User: I want to learn what improves a binder against a DinB family protein from a Trueperaceae bacterium. The sequence I have may be only one domain of it.

Target: MDTLPDGYRYRGARALVILHERHMRHFLRIWHDADAADIALPETPDEDYASRAALLRHVLRAAGRYLVWTSEQLGLPDPAIEEPPEAEAIAEGADAYLEHVLERWRTPLADVPEERFGDRTYPVWGVSSTIEGVLEHAVVHPLRHTFQLEELLADRLT

Starting binder, 89 residues: MTNEELIKEIRKISRKILREGDKMSDEEIRALVKKANKLIKKIDYSDKEASFNASFAVATLAYYRELLLELFFEQMRIIYEKIKEVWGW

Structure prediction before any mutation:
């Protein structure tokens, strides 16, 4: 359910916030399904895949980091997003933590004019991107991990 | 075309849908997304910057139509499969 104000200056930013919320909630539902099915993640050198809890923490932490980074570049107040629970506690705390993150996402971008989202590139995590590019990445990041988990769930049934 | 040129062209399509989509038919939007998806398939995903910047969700949702959500998921599936081919899971 979209609860955002209609008065976003840039309708693209409003759409990104709505998509981000939708995909984060979808990821969390699929993660719970994967956890209930005791799905094993493939072994990789990437520590984010070391366990289902590690993956969950990675996705939830990243959601906060995208907004914090964006707020810094735009000169907005710090959104005051708390660190997620540690991996040992993340499964129990994830629903409440996601609500905290999504609440913090609802308003900071509402008064930012369109030109700020694409007017320049910034160094970010080893690449170069616009603000809009970073926000688009925030939207697709949980979706990528949803696809991974759905693929593993589907493979279990075959 | 270079990855930078590909991304620039894809963003032009996304911007057009964002700004003019209210006045387009579903057929016109499908054609533009199909064109964007052809360009997305040409990106060299071993380039981390290109992989990071390949997502173009804004235009498809800014119109707030069910068709746009379907096209967005199709586009994201394409990108996911390409990244998986290069980087693995």
């Amino acid at each position: 359910m979209d609860t955002l104000p209609d008065g976003y200056r840039y309708r693209g930013a409003r759409a990104l916030v709505i998509l981000h919320e939708r995909h984060m909630r979808h990821f969390l539902r699929i993660w719970h399904d994967a956890d209930a099915a005791d799905i094993a993640l493939p072994e990789t050198p990437d520590e984010d895949y070391a366990s289902r809890a590690a993956l969950l923490r990675h996705v939830l932490r990243a959601a906060g980091r995208y907004l914090v980074w964006t707020s810094e570049q735009l000169g907005l107040p710090d959104p005051a997003i708390e660190e997620p629970p540690e991996a040992e506690a993340i499964a129990e705390g994830a629903d409440a933590y996601l609500e905290h993150v999504l609440e913090r996402w609802r308003t900071p971008l509402a008064d930012v004019p369109e030109e700020r989202f694409g007017d320049r590139t910034y160094p970010v995590w080893g690449v170069s991107s616009t603000i809009e590019g970073v926000l688009e990445h925030a939207v697709v990041h949980p979706l990528r991990h949803t696809f991974q988990l759905e693929e593993l769930l589907a493979d279990r049934l075959t | 075309m270079t990855n930078e040129e590909l991304i620039k062209e894809i963003r032009k399509i996304s911007r057009k849908i964002l700004r003019e989509g209210d006045k387009m038919s579903d057929e016109e939007i499908r054609a533009l997304v199909k064109k964007a998806n052809k360009l997305i398939k040409k990106i060299d995903y071993s380039d981390k910057e290109a992989s990071f910047n390949a997502s173009f969700a804004v235009a498809t949702l800014a119109y707030y139509r069910e068709l746009l959500l379907e096209l967005f998921f199709e586009q994201m599936r394409i990108i996911y499969e390409k990244i998986k081919e290069v980087w693995g899971w």

How does the starting design sit?

Expert: The binder lays several helices against the target's helices and one short strand region. On helix 1, its Arg11 and Arg15 form salt bridges with acidic target residues, including Glu136 and Glu132. On helix 3, Glu49 and Asn53 hydrogen-bond to the backbone of the target's Ser128, while Phe52 packs among Trp125, Val127, Val134 and His137. On helix 5, Phe72, Phe73 and Met76 cover a greasy stretch around the target's Val140, Leu143 and Phe147. Further along, Arg77, Tyr80 and Lys84 meet the acidic Glu150 and Glu151, and Trp89 at the tail rests on Pro42 and Tyr49. All of this is computed, not measured: a model predicts the structures, and each verdict on binding comes from how it rates the interface.

User: Consider Phe52 to Lys on helix 3, with Tyr64 to Leu on helix 4 and Ile83 to Val on helix 5. Does this raise, lower or preserve binding?

Expert: It is predicted to lower it, by a large margin, so the starting design stays the running best. Phe52 begins packed against the target's Trp125, Val127, Ser129, Val134 and His137; Tyr64 and Ile83 make only slight contact. With the swaps, the model can no longer place these residues reliably. A likely reason is that Lys brings charge into a mostly greasy site, though three swaps arrive together and none can be blamed alone.

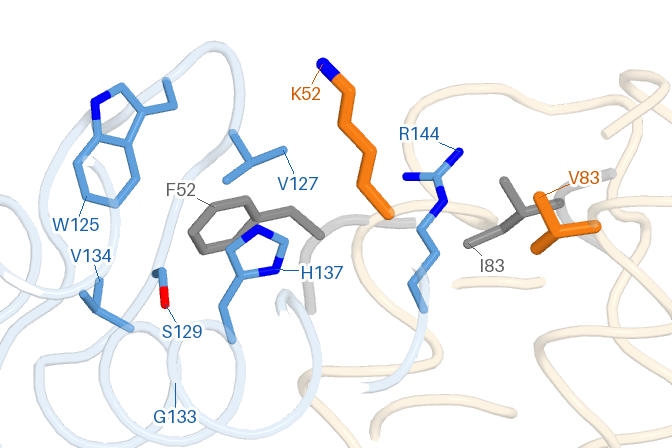
Phe52 to Lys and Ile83 to Val near the target's Trp125, Val127, Val134, His137 and Arg144, with old side chains gray, new ones orange and target residues blue. Throughout, dashed lines are the polar contacts of just the one model drawn; the discussion ignores those that don't recur across predictions.

User: Is binding lost with Met76 to Phe and Ile83 to Gln, both on helix 5?

Expert: No, predicted binding improves, and this variant becomes the running best. Met76 packs on the target's Val140, Leu143 and Phe147; Phe76 keeps all three and adds Arg144. Residue 83 grazes Arg144 before and after. Elsewhere, the binder's Glu66 gains a salt bridge with the target's Arg22. The broad aromatic ring probably suits this greasy patch, but the two swaps aren't tested apart.

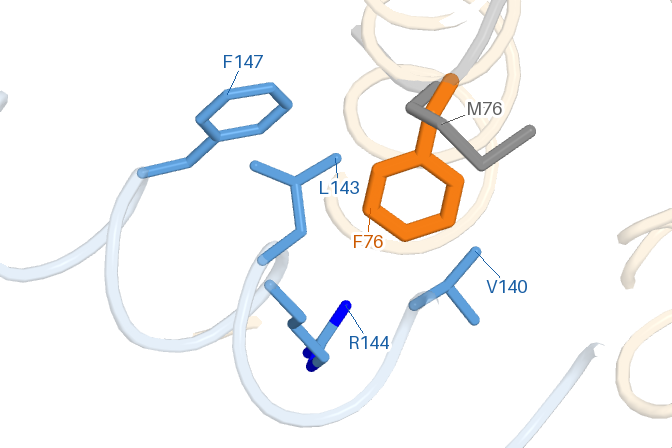
Met76 to Phe beside the target's Val140, Leu143, Arg144 and Phe147.

User: On that running best, do Phe72 to Trp and Lys84 to Phe, again on helix 5, help or hurt?

Expert: They hurt, by prediction, and the running best stands. Trp72 keeps Phe72's packing on the target's His23, Val139 and Val140, and adds Leu143. Phe84, however, has no steady contact where Lys84 held a salt bridge with Glu151. Losing that charge pairing is the likelier cost, though the pair can't be separated.

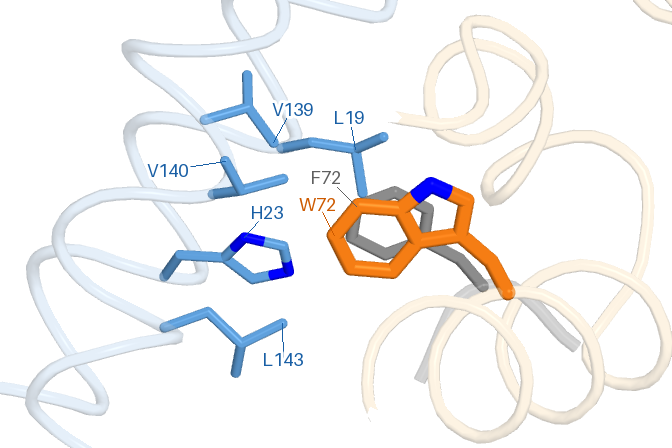
Phe72 to Trp beside the target's His23, Val139, Val140 and Leu143.

User: Evaluate Tyr64 to Phe on helix 4: better binder, worse binder or equivalent?

Expert: Equivalent, as far as the prediction can tell, so the swap isn't carried forward. Tyr64 hydrogen-bonds to the target's Arg11 and packs on it. Phe64, lacking the hydroxyl, only brushes Arg11, Arg14 and Ile18, and Glu66 loses its salt bridge with Arg22. Since the verdict hardly moves, these polar contacts may contribute little here.

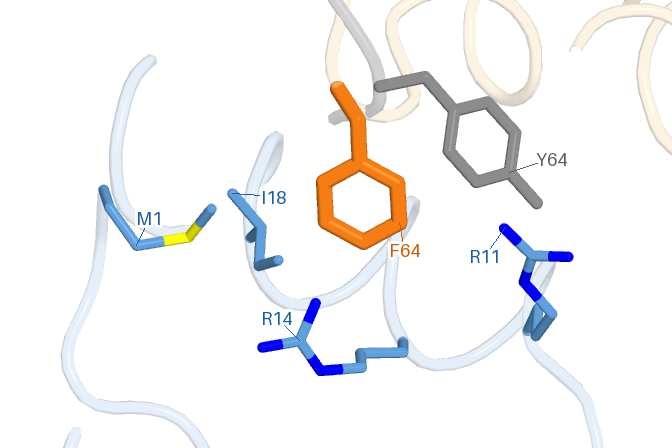
Tyr64 to Phe near the target's Arg11, Arg14 and Ile18.

User: Should I expect Tyr63 to Phe together with Tyr64 to Phe to leave binding intact, or change it?

Expert: Expect it to stay about the same; the running best is unchanged. Tyr63, also on helix 4, packs on the target's Ala15 and Ile18, whereas Phe63 only skims Arg11. Phe64 loses steady contact altogether. The backbone of the binder's Phe52 does gain a hydrogen bond to His137, but Glu66 again loses Arg22. The contacts alone don't explain why so much local change costs so little.

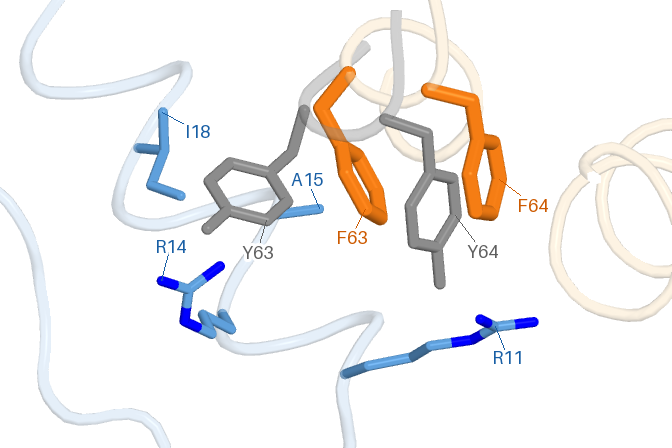
Tyr63 to Phe and Tyr64 to Phe near the target's Arg11, Arg14, Ala15 and Ile18.

User: Quick one: does Glu49 to Leu on helix 3 make the binder bind better?

Expert: No, it is predicted to bind far worse, and the running best stays. Glu49 packs on the target's Val127 and Ser128, and its side chain hydrogen-bonds to the backbone of Ser128. Leu49 keeps the packing but can't make that bond. Asn53's hydrogen bond to the same backbone disappears too. Losing polar partners for Ser128 is the probable reason.

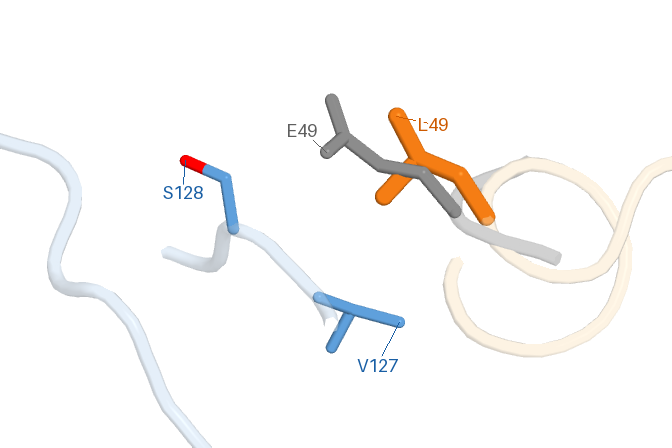
Glu49 to Leu beside the target's Val127 and Ser128.

User: Consider Ala57 to Met on helix 4, with Arg77 to Trp and Tyr80 to Ala on helix 5. Does binding go up, go down or hold?

Expert: It goes down in the prediction, and the running best is kept. Met57 gains a backbone hydrogen bond to the target's Glu136, where Ala57 made only light contact. Trp77 still packs on Phe147 but gives up Arg77's salt bridge with Glu151. Ala80 loses everything Tyr80 had: packing on Arg144, Phe147, Gln148 and Glu151, plus a hydrogen bond to Glu151. The small Ala and uncharged Trp plausibly leave this acidic end poorly served, but the shares of the three swaps are unknown.

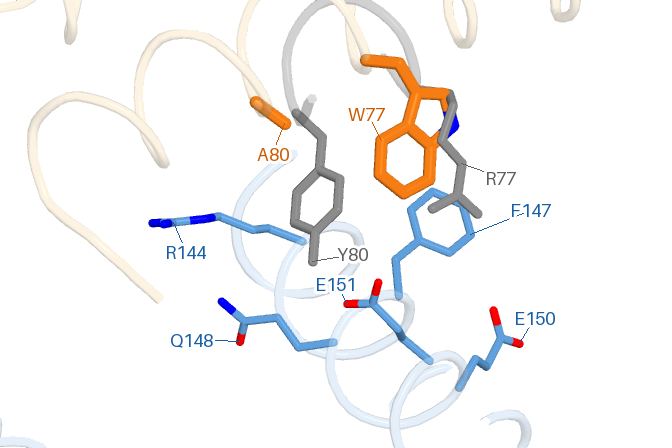
Tyr80 to Ala and Arg77 to Trp near the target's Arg144, Phe147, Gln148, Glu150 and Glu151.

User: Is binding lost with Leu69 to Ala, at the helix 5 position facing the target's Arg22?

Expert: Yes, predicted binding declines, and the running best remains. Leu69 packs on Arg22; Ala69 hardly reaches it. Nearby, Tyr63 stops packing on Ala15, and Glu66 loses its salt bridge with Arg22. As this is a single swap, the decline belongs to it, and the shorter side chain probably covers too little of the target.

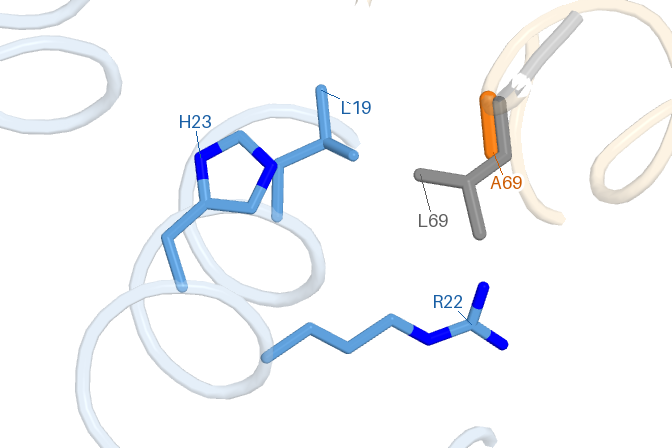
Leu69 to Ala near the target's Leu19, Arg22 and His23.

User: Does Val58 to Leu on helix 4 help or hurt?

Expert: It helps, according to the prediction, and Leu58 joins the running best. Neither Val58 nor Leu58 makes steady contact with the target. Around it, Tyr64 now hydrogen-bonds to the backbone of the target's Arg11 and packs on Ala15, while Ala62, Glu66 and Phe72 each lose a contact. The contacts are too mixed to explain the gain; perhaps the larger side chain subtly changes how the binder's own helices pack.

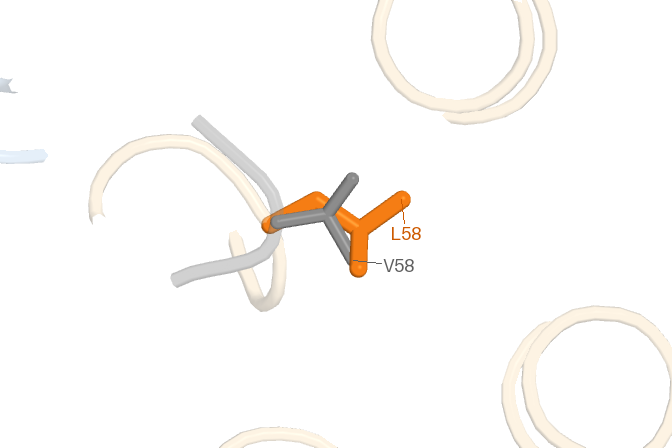
Val58 to Leu, with no target residue close enough to be drawn.

User: Evaluate Ser55 to Gly, in the loop before helix 4: better, worse or equivalent?

Expert: Equivalent by prediction, so Ser55 stays in the running best. Ser55 lightly touches the target's Glu136, His137 and Val140; Gly55 touches only Glu136. At the tail, Trp89 gains packing on Leu41. Ser55's contacts are slight to begin with, which probably explains why trimming it matters little.

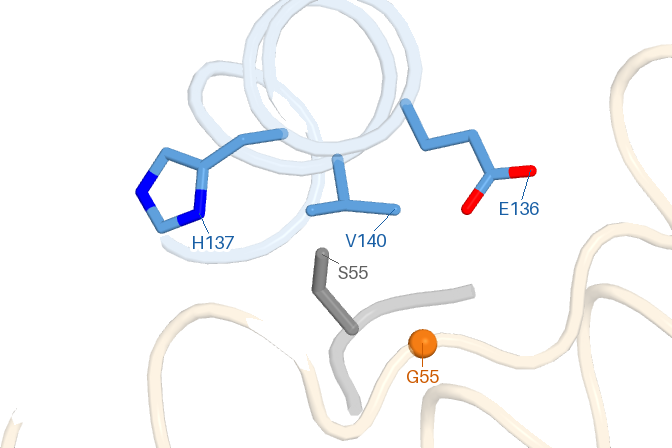
Ser55 to Gly near the target's Glu136, His137 and Val140.

User: Should I expect Ala62 to Leu on helix 4 and Trp89 to Phe at the tail to leave binding intact, or change it?

Expert: Expect a change for the worse, with the running best untouched. Leu62 packs on the target's Leu19, which Ala62 only grazes. Phe89 keeps Tyr49 but loses Trp89's packing on Pro42, Gln148 and Leu152. Tyr64 also loses its hydrogen bond to Arg11's backbone. The smaller ring at 89 may be the problem, yet Leu62 could equally be disturbing its neighbors.

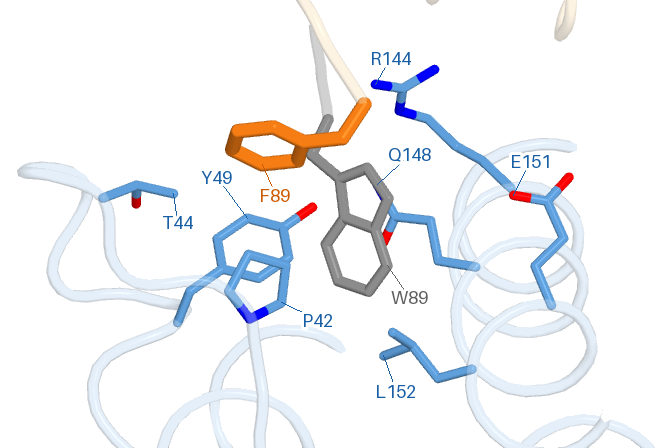
Trp89 to Phe near the target's Pro42, Tyr49, Gln148 and Leu152.

User: Quick one: do Leu18 to Val on helix 1, Phe56 to Arg in the loop and Tyr63 to Val on helix 4 make the binder bind better?

Expert: Yes, predicted binding goes up, and all three swaps enter the running best. Leu18 makes only slight contact, and Val18 none that is steady. Phe56 packs on the target's Glu136; Arg56 does too and adds Val140. Val63 gives up Tyr63's hydrogen bond to Asp2, keeps Ala15 and Ile18, and adds Leu19. A positive side chain beside acidic Glu136 is a plausible part of the gain, but the trio can't be split.

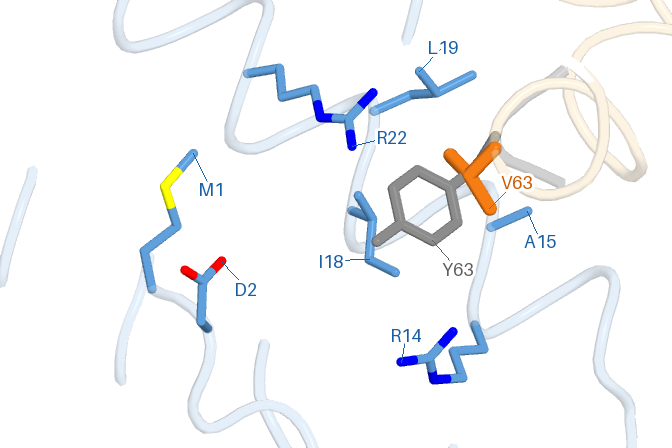
Tyr63 to Val near the target's Asp2, Ala15, Ile18 and Leu19.

User: Consider Glu49 to Val on this running best. Does it raise, lower or preserve binding?

Expert: It is predicted to lower it, again heavily, so Glu49 stays. Val49 still packs on the target's Val127, but the packing on Ser128 and the hydrogen bond to its backbone are gone. Arg56 also loses Val140. As with Leu at this position, a greasy side chain can't replace the acid's polar contact, which probably accounts for much of the drop.

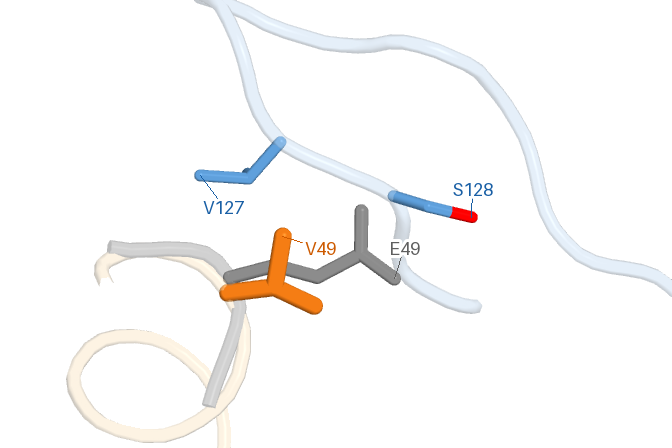
Glu49 to Val beside the target's Val127 and Ser128.

User: Is binding lost with Arg56 to Phe, Tyr64 to His and Phe76 to Lys?

Expert: Yes, predicted binding falls a long way, and the running best holds. Phe56 merely grazes the target's Glu136 and loses Val140. His64 has no steady contact, where Tyr64 met Arg11 and Ala15. Lys76 keeps Val140 and Leu143 but drops Arg144 and Phe147. A charged Lys is a poor match for that greasy patch, a likely contributor, though three swaps share the blame.

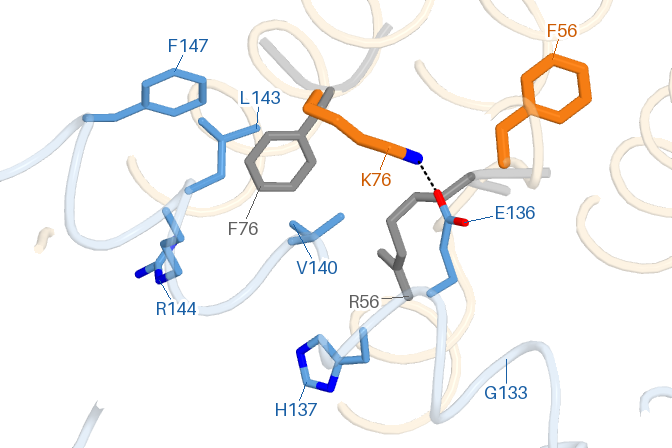
Phe76 to Lys and Arg56 to Phe near the target's Glu136, Val140, Leu143, Arg144 and Phe147.

User: Do Phe73 to Arg, Arg77 to Phe and Tyr80 to Gln, all on helix 5, help or hurt?

Expert: They hurt badly in the prediction, and the running best is unchanged. Phe73 packs on the target's His23 and Leu143, Arg77 pairs with Glu151, and Tyr80 both packs around Phe147 and hydrogen-bonds to Glu151. After the swaps, the model can't settle on where these residues go. Charge now falls on the greasy side and a greasy ring on the acidic side, a probable cause, but no single swap is isolated.

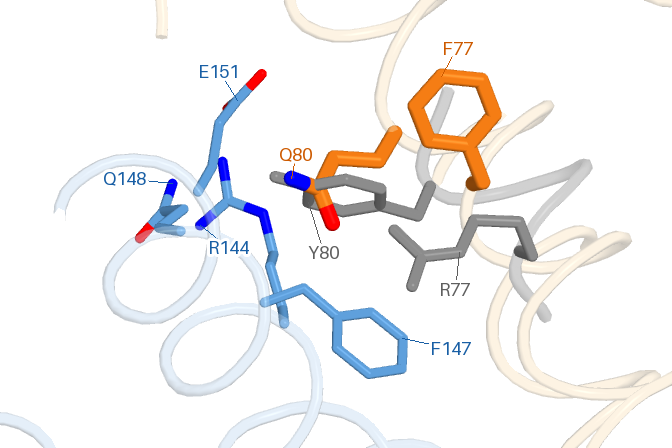
Tyr80 to Gln and Arg77 to Phe near the target's Arg144, Phe147, Gln148 and Glu151.

User: Evaluate Glu81 to Tyr on helix 5: better binder, worse binder or equivalent?

Expert: A much worse binder, by prediction, so Glu81 stays. That is surprising on contacts alone: Glu81 sits close to the target's Glu151, like charge near like, and Tyr81 gains a hydrogen bond to that residue. But Arg77 loses its salt bridge with Glu151, which may be part of the cost. The contacts don't fully explain so large a drop.

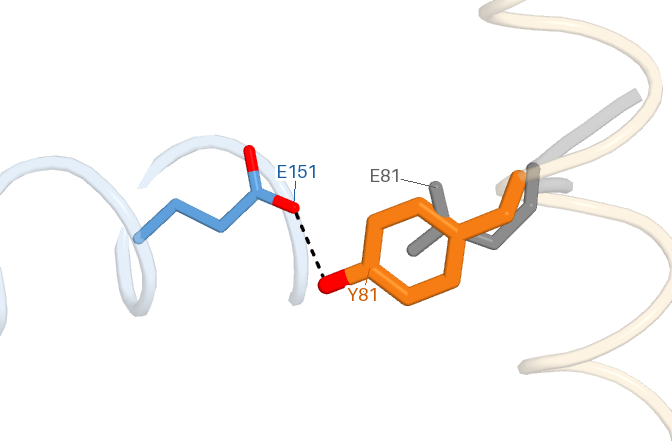
Glu81 to Tyr beside the target's Glu151.

User: Which design is the overall best, then?

Expert: The running best after the Leu18, Phe56 and Tyr63 swaps. It differs from the start by Leu18 to Val, Phe56 to Arg, Val58 to Leu, Tyr63 to Val, Met76 to Phe and Ile83 to Gln, and it is predicted to bind far better than the start.

Final design: MTNEELIKEIRKISRKIVREGDKMSDEEIRALVKKANKLIKKIDYSDKEASFNASRALATLAVYRELLLELFFEQFRIIYEKQKEVWGW

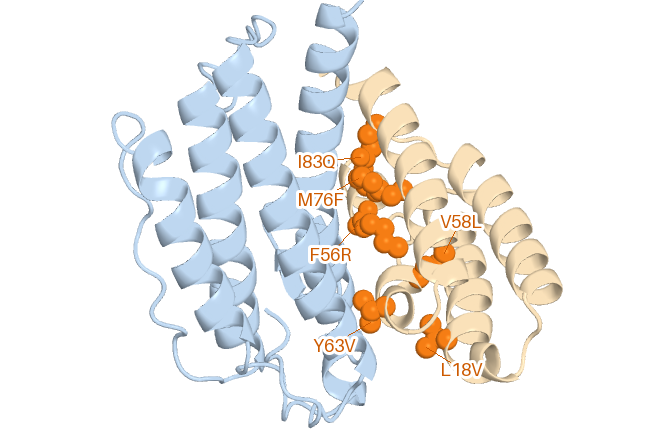
The whole final complex, with the target pale blue, the binder pale orange and the side chains that differ from the start shown as orange spheres.

User: What does this target want from a binder?

Expert: The predictions favor matching each patch in kind. At the target's Ser128, keep an acid at binder position 49: Leu and Val each fail there as lone swaps. Beside it, the greasy site around Val127 and Val134 seems to want Phe52, not Lys, though that test included other swaps.

Along helix 5, Phe72, Phe73 and Phe76 suit the target's His23, Val140, Leu143 and Phe147. Avoiding charge at 73 and 76 looks wise, though only mixed variants test it. Leu69 deserves its size, since Ala alone weakens predicted binding.

Toward the target's Glu151, the predictions favor Arg77, Tyr80 and Lys84, again from combined swaps. Leave Glu81 alone, even though its charge looks awkward. Arg56 looks suited to Glu136, and Trp89 to Pro42 and Tyr49, but neither is isolated.

Other positions are more forgiving: Gly at 55 changes little, as did Phe at 64 in an earlier background. And Leu58 is a reminder that a swap can improve the prediction without steadily touching the target.